Recognition of a bacterial four-helix bundle by a minibinder

The target was a bacterial four-helix bundle protein, or possibly one domain of it.

Target sequence: MIYNLHMSETKESLEKRLKLFCFEIVKLTRSLPKTEENKIFGRQIIRSASSIGANYAEAVYGQTRQEFLHCMSISRKETNETLYWLEMILFVNPGYNIKINPLLEENKQILKIFISSIKTIHKNNSK

Starting binder, 65 residues: MMTVLERVKEELKKGKLSPSQIEDLLDFVGEAVREAGDDNPEAREEAKQAMIAIVEYMRKQAKEQ

The predicted pose of the binder on its target:
């Protein structure tokens, strides 16, 4: 798949997008059947999804490029973990694909943003 | 050297895992995913298989009550 993101996203716009994503994750977990796996997966995904935005906010308000890269790398790892939990939630709730698939797609787009941003910063560093 | 899946399967073989032991296994798999990153599809697939094994264990344990 060709990378197809709105590359003009501002730091404030992405921060709001990450908050909305986390909110949608919370709504998803509340809508799931009350099985033991859904309770545990729900706790895990809420932690990882909320950490994406928290670490991004730390990156935005950091004072140095090194602080920015460090916090961005944490957000990237948390975004990848959130994608894993979404895949597992879909696996154990196969009837929920209509609710989950849009979040999977948004999660993948968010991950692409972090990967691309970090690569750009590394390129500028090696010059 | 034991993979994440092999370690999970060894713990599940012991049987009679408490809820906290099951949560510890799930945390272990989640940490492994976080540490492996997004450019390691083999680690991701292994973590998926480990999680499937844990879910199957939980469902089997619930039936035996």
């Amino acid at each position: 798949m060709i990378y197809n993101l709105h590359m003009s996203e501002t730091k404030e716009s992405l921060e709001k997008r990450l908050k909305l994503f986390c909110f949608e994750i919370v709504k998803l977990t509340r809508s799931l059947p009350k099985t033991e796996e859904n309770k545990i997966f729900g706790r895990q995904i809420i932690r990882s999804a909320s950490s994406i935005g928290a670490n991004y906010a730390e990156a935005v308000y950091g004072q140095t490029r090194q602080e920015f890269l460090h916090c961005m790398s944490i957000s990237r790892k948390e975004t990848n973990e959130t994608l894993y939990w979404l895949e597992m939630i879909l696996f154990v709730n196969p009837g929920y694909n209509i609710k989950i698939n849009p979040l999977l797609e948004e999660n993948k787009q968010i991950l692409k943003i972090f990967i691309s941003s970090i690569k750009t910063i590394h390129k500028n560093n090696s010059k | 050297m034991m993979t994440v899946l092999e370690r999970v399967k060894e713990e599940l073989k012991k049987g009679k895992l408490s809820p906290s032991q099951i949560e510890d296994l799930l945390d272990f798999v989640g940490e492994a995913v976080r540490e492996a990153g997004d450019d390691n599809p083999e680690a991701r697939e292994e973590a998926k298989q480990a999680m499937i094994a844990i879910v199957e264990y939980m469902r089997k344990q619930a039936k035996e009550q």

The site lay across two helical stretches of the target. One presented E36, E37, I40, F41, R43, Q44 and R47, and the other ran from R76 to V92, with Y84, W85, M88 and F91 among its bulky side chains. L111 and I115 lay nearby. The binder met this surface with its second and third helices and the loop between them.

All structures and outcomes here were computed, and none was measured. Each mutant was made from the best design so far, called the template, and compared with it.

With E35R/M58A, the binder was expected to bind much less tightly. Its E35, on the second helix, had grazed target K77, and M58, on the third, had rested against target E36 and E37. Neither replacement kept a steady contact, and hydrogen bonds to target Q44 and N80 disappeared. Charge reversal near a lysine and loss of methionine's bulk were both plausible costs.

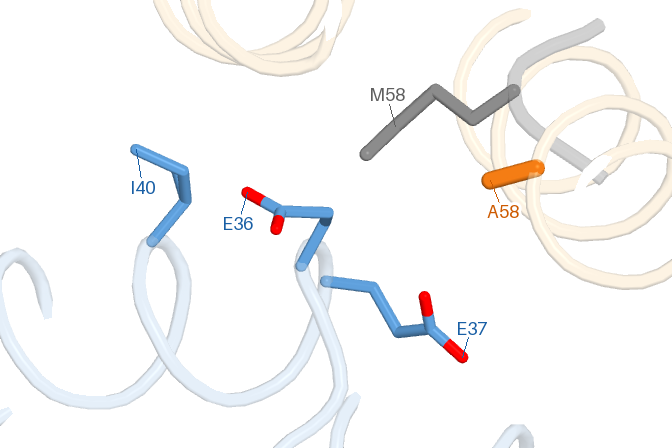
M58A beside target E36, E37 and I40, with the old side chain gray, the new one orange and target residues blue. Each close-up shows one of several predicted models, with close polar atoms joined by dashes; the description keeps to bonds found in a majority of the models.

The model suggested that R44V/R59F left affinity far lower than before. On the binder's third helix, R44 had engaged target N80, Y84 and E87, while R59 had formed a salt bridge with target E37. Hydrophobic side chains could replace neither charge pair, and the mutant could not be placed reliably on the target.

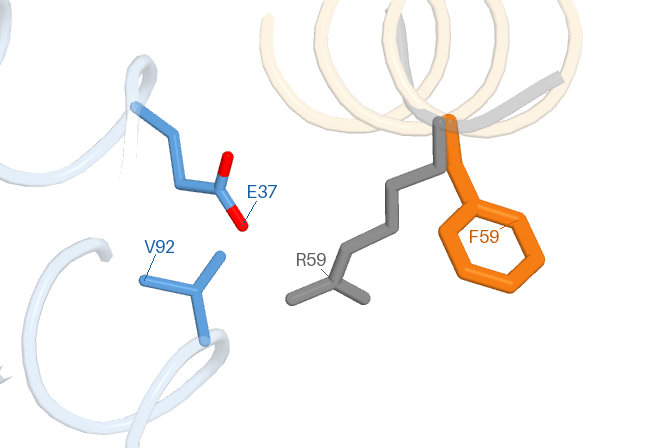
R59F, laid onto the template's pose, with target E37 and V92.

L26Q was predicted to make the binder hold the target more tightly. Glutamine lay against target I40 from the second helix, as leucine had, and the binder's neighboring D27 gained a salt bridge with target R43. An amide may have suited this partly polar surroundings better than leucine did. The mutant became the template.

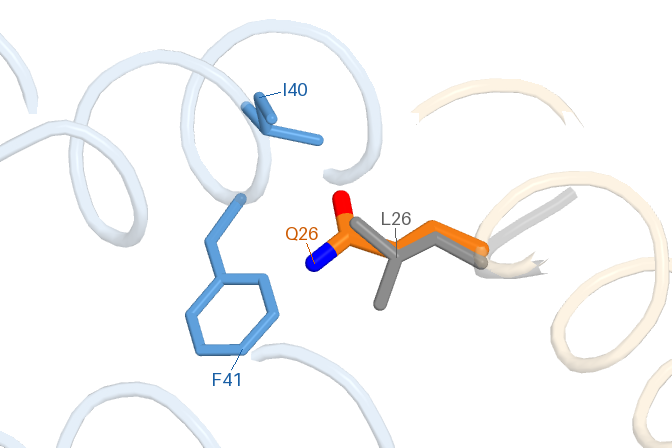
L26Q with target I40 and F41.

For D27N/E35L, predicted affinity fell steeply. Asparagine kept the binder's hydrogen bond to target Q44 but, being neutral, lost the salt bridge with R43. Leucine gave up the light touch that E35 had made on target K77. Two negative charges near basic residues went at once, so neither swap could be singled out.

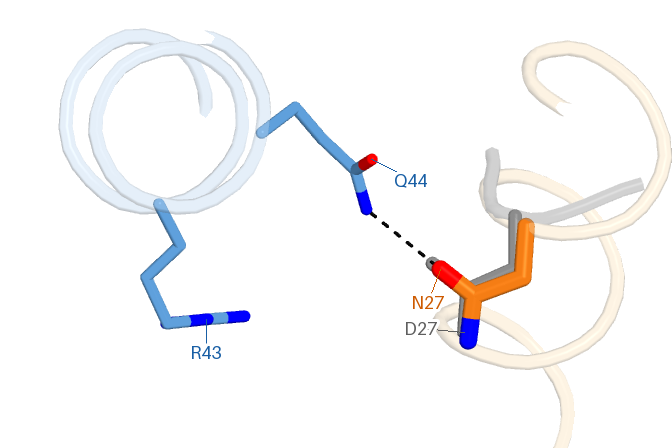
D27N with target R43 and Q44.

The R34K mutant looked like a large step backward in the model. On the binder's second helix, arginine had both leaned on target E81 and paired with its charge, despite the nearby positive charge of target R47. Lysine bridged target E78 and E81 but lost the packing, and the binder's D27 parted from target R43. Charge alone seemed a poor substitute for arginine's broad, flat end.

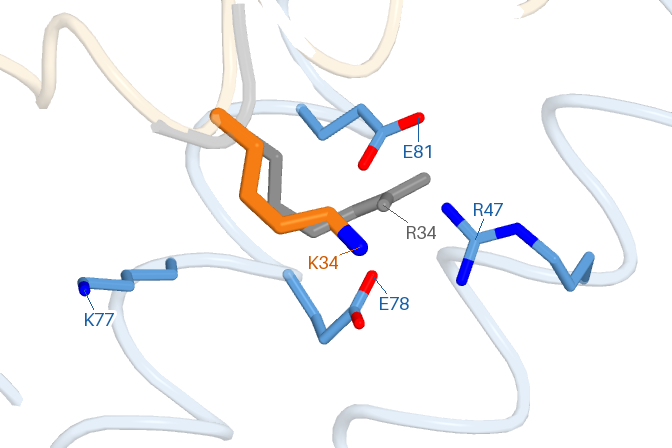
R34K with target R47, K77, E78 and E81.

With R59V, predicted binding worsened greatly. The short, neutral valine could not reproduce the salt bridge to target E37, and no dependable binding arrangement emerged. This single swap suggested that the charge pair helped anchor the far end of the binder's third helix.

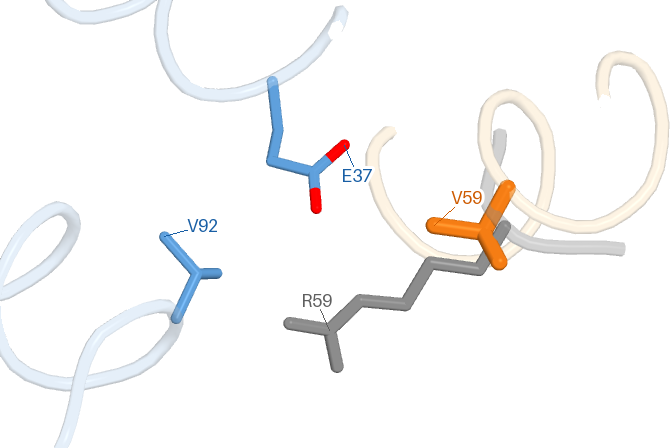
R59V with target E37 and V92.

With R44H, the binder was expected to bind far more weakly. Histidine still lay against target Y84, but it offered E87 a hydrogen bond in place of a salt bridge and lost the bond to N80. The shorter, largely neutral ring apparently could not serve all three target partners.

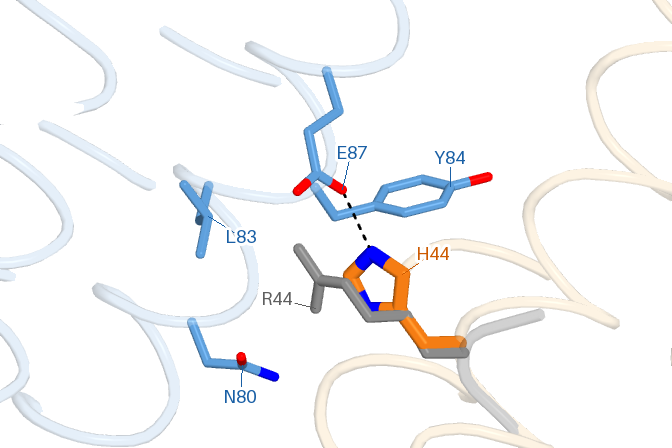
R44H with target N80, L83, Y84 and E87.

The model suggested that R34T/D38T lowered affinity sharply. The binder's R34 had paired with target E81, and D38, in the loop, had paired with target R76 while touching N80 and L111. The threonines removed both charges, and the position of the binder became uncertain. The share of each swap was unknown.

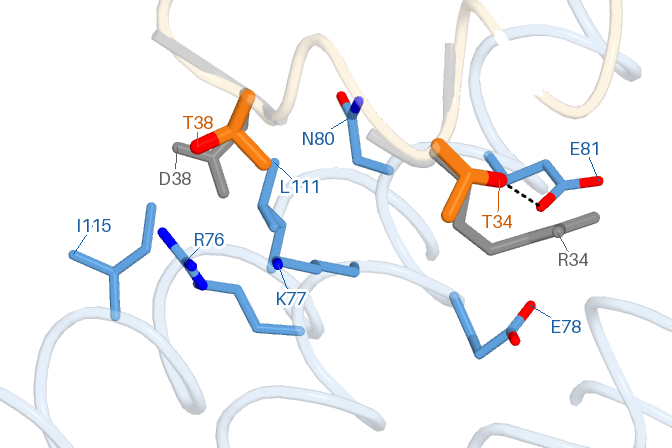
R34T/D38T with target residues including R76, N80, E81 and L111.

K48E was predicted to loosen the binder's hold. Lysine, on the third helix, had only brushed target Y84 and M88. Glutamate settled against Y84 but brought a negative charge close to target E87, and repulsion probably outweighed the added contact.

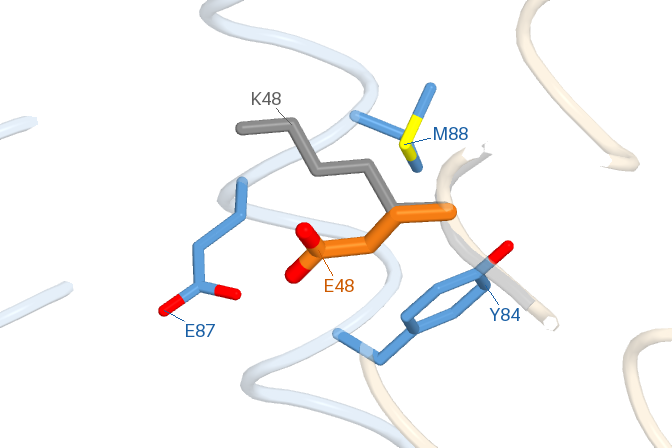
K48E with target Y84, E87 and M88.

For M51N, predicted affinity rose. Methionine had projected from the binder's third helix into the target cluster of F41, Y84, W85 and M88. Asparagine kept touching F41, W85 and M88 and formed a hydrogen bond with Y84, while the binder's V55 came against target E37. Tyrosine has a polar hydroxyl as well as a ring, which may explain why an amide suited an otherwise hydrophobic patch. The swap was carried forward.

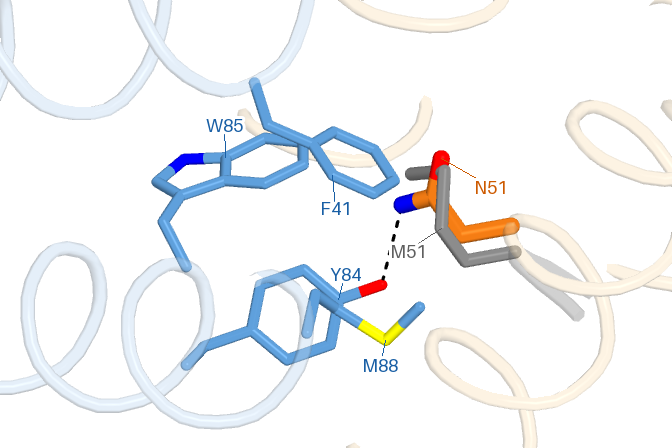
M51N with target F41, Y84, W85 and M88.

The A47L mutant looked much weaker in the predictions. The binder's third-helix alanine had nestled against target Y84 and hydrogen-bonded to it through the backbone. Leucine preserved the bond but not the packing, and the binder's N51 and V55 lost touch with target F41 and E37, respectively. The larger side chain probably disturbed a close fit.

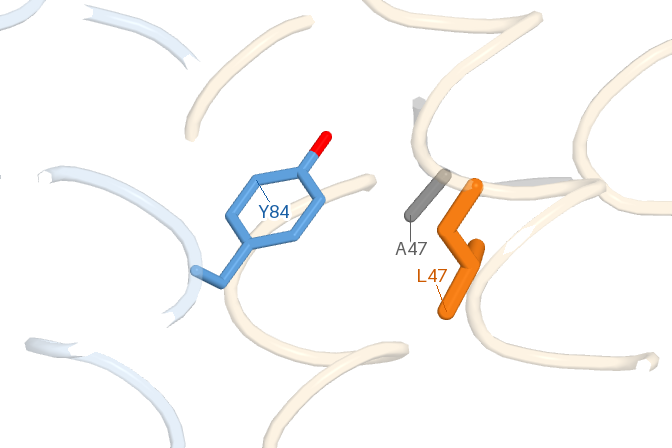
A47L with target Y84.

When R34K was made in the template that now carried N51, predicted binding worsened markedly. Here the binder's arginine had lain against target K77 and E81 and formed salt bridges with E78 and E81. Lysine retained K77 and E78 but lost E81 altogether. In both backgrounds, then, close packing against E81 went with arginine.

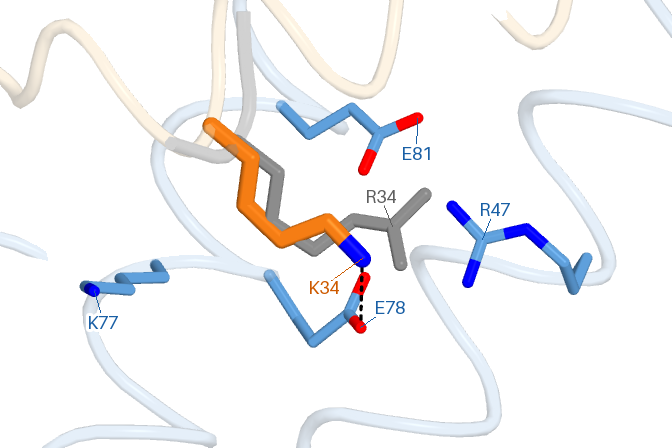
R34K with target R47, K77, E78 and E81.

With D27S/V33A, the binder was expected to bind more tightly. On the second helix, serine kept the hydrogen bond to target Q44 without the salt bridge to R43, and alanine touched target Y84 as valine had. Bonding around target N80 shifted: the binder's G37 let go, D38 gained a hydrogen bond, and R44 now bonded to the backbone of N80. Smaller side chains may have let the helix settle differently, although neither swap was tested alone. This mutant became the template, showing that the bridge from position 27 was dispensable in this setting.

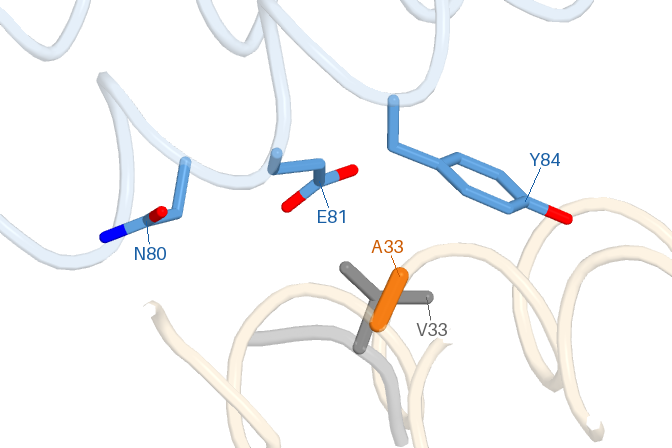
V33A with target N80, E81 and Y84.

The model suggested that V29A left affinity lower than before. Both valine and alanine only skimmed target Y84 from the second helix. Elsewhere, target I40 gained contact with the binder's E23 and lost it with M58. These changes offered no clear explanation.

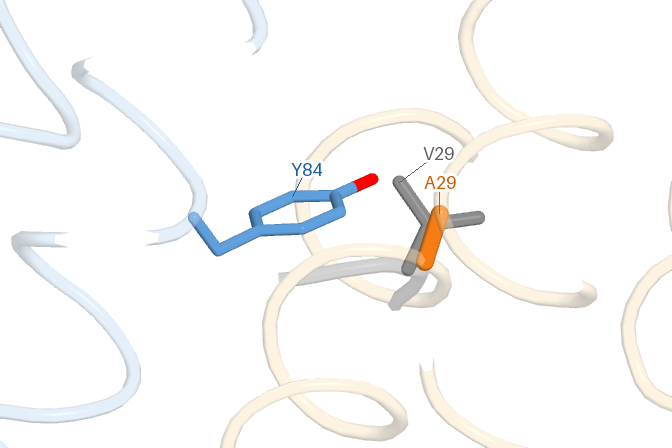
V29A with target Y84.

R44E was predicted to weaken the binder's hold greatly. Arginine had bonded to the backbone of target N80, covered Y84 and paired with E87. Glutamate could not donate that hydrogen bond and would be expected to repel E87, and the model found no convincing placement for the mutant.

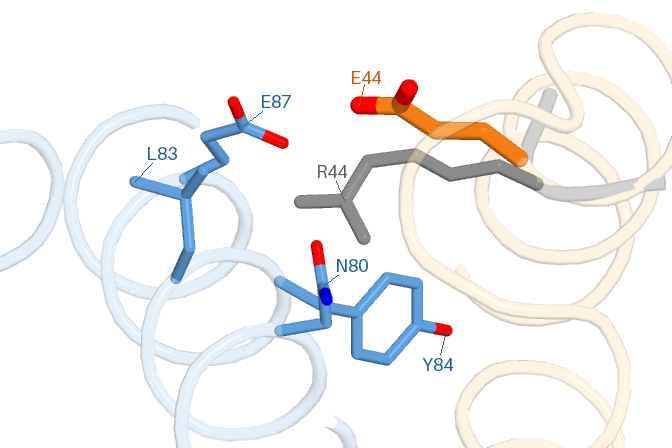
R44E, laid onto the template's pose, with target N80, L83, Y84 and E87.

For R44K, predicted affinity dropped a long way. Lysine kept the positive charge but lost all three of arginine's partners, merely grazing target L83. Together with the histidine and glutamate mutants, this implied that the position needed both the reach of arginine and its ability to donate hydrogen bonds in several directions.

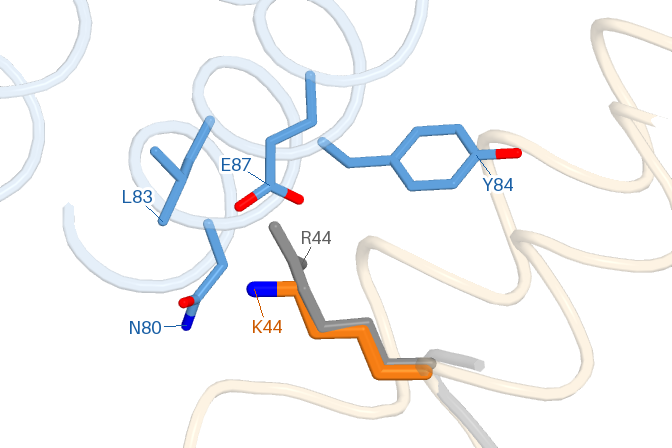
R44K with target N80, L83, Y84 and E87.

The G30A mutant looked like a substantial setback in the model. Glycine, on the binder's second helix, had sat just within reach of target E81, Y84 and W85. The added methyl group pressed on W85, and although new contacts appeared near the loop, the binder's Q26 left target I40 and F41 and S27 lost its bond to Q44. Even one extra carbon seemed enough to lever part of the helix away.

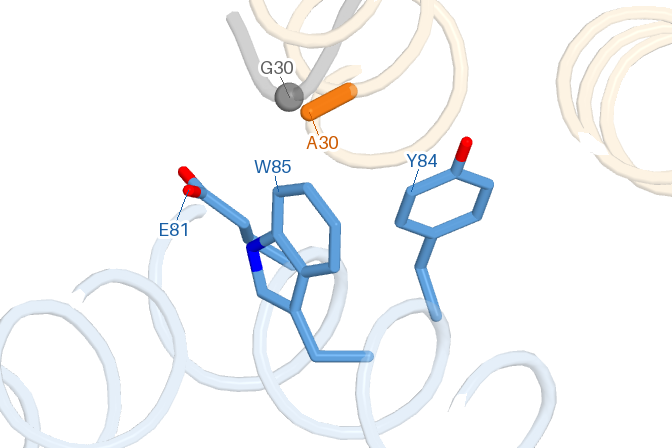
G30A with target E81, Y84 and W85.

The best design overall was therefore L26Q/D27S/V33A/M51N. It was predicted to bind far better than the starting binder, with a confidently modelled interface.

Final sequence: MMTVLERVKEELKKGKLSPSQIEDLQSFVGEAAREAGDDNPEAREEAKQANIAIVEYMRKQAKEQ

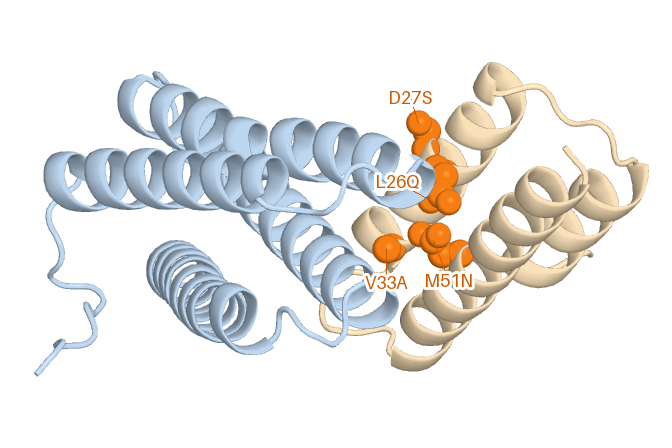
The final complex, with the target pale blue, the binder pale orange and side chains that differ from the start shown as orange spheres.

For this target, the predictions favored a close fit around Y84, flanked by charge pairs. They favored arginine at binder position 44 for target N80, Y84 and E87, at 34 for E81, and at 59 for E37. Near the target's aromatic rings they preferred glycine at binder position 30, alanine at 47 and asparagine at 51, with valine retained at 29. Glutamine at 26 suited target I40 and F41, while serine at 27, facing Q44, and alanine at 33, facing Y84, were favored as a pair.

Other binder contacts persisted without being tested singly: E23 with target R43, D38 with R76 and N80, I52 with F91, V55 with F41 and V92, and M58 with E36, E37 and I40. The predictions argued against substituting lysine for arginine at binder positions 34 or 44, removing the charge at 59, placing an acid at 44 or 48 near target E87, and adding bulk at 30 or 47.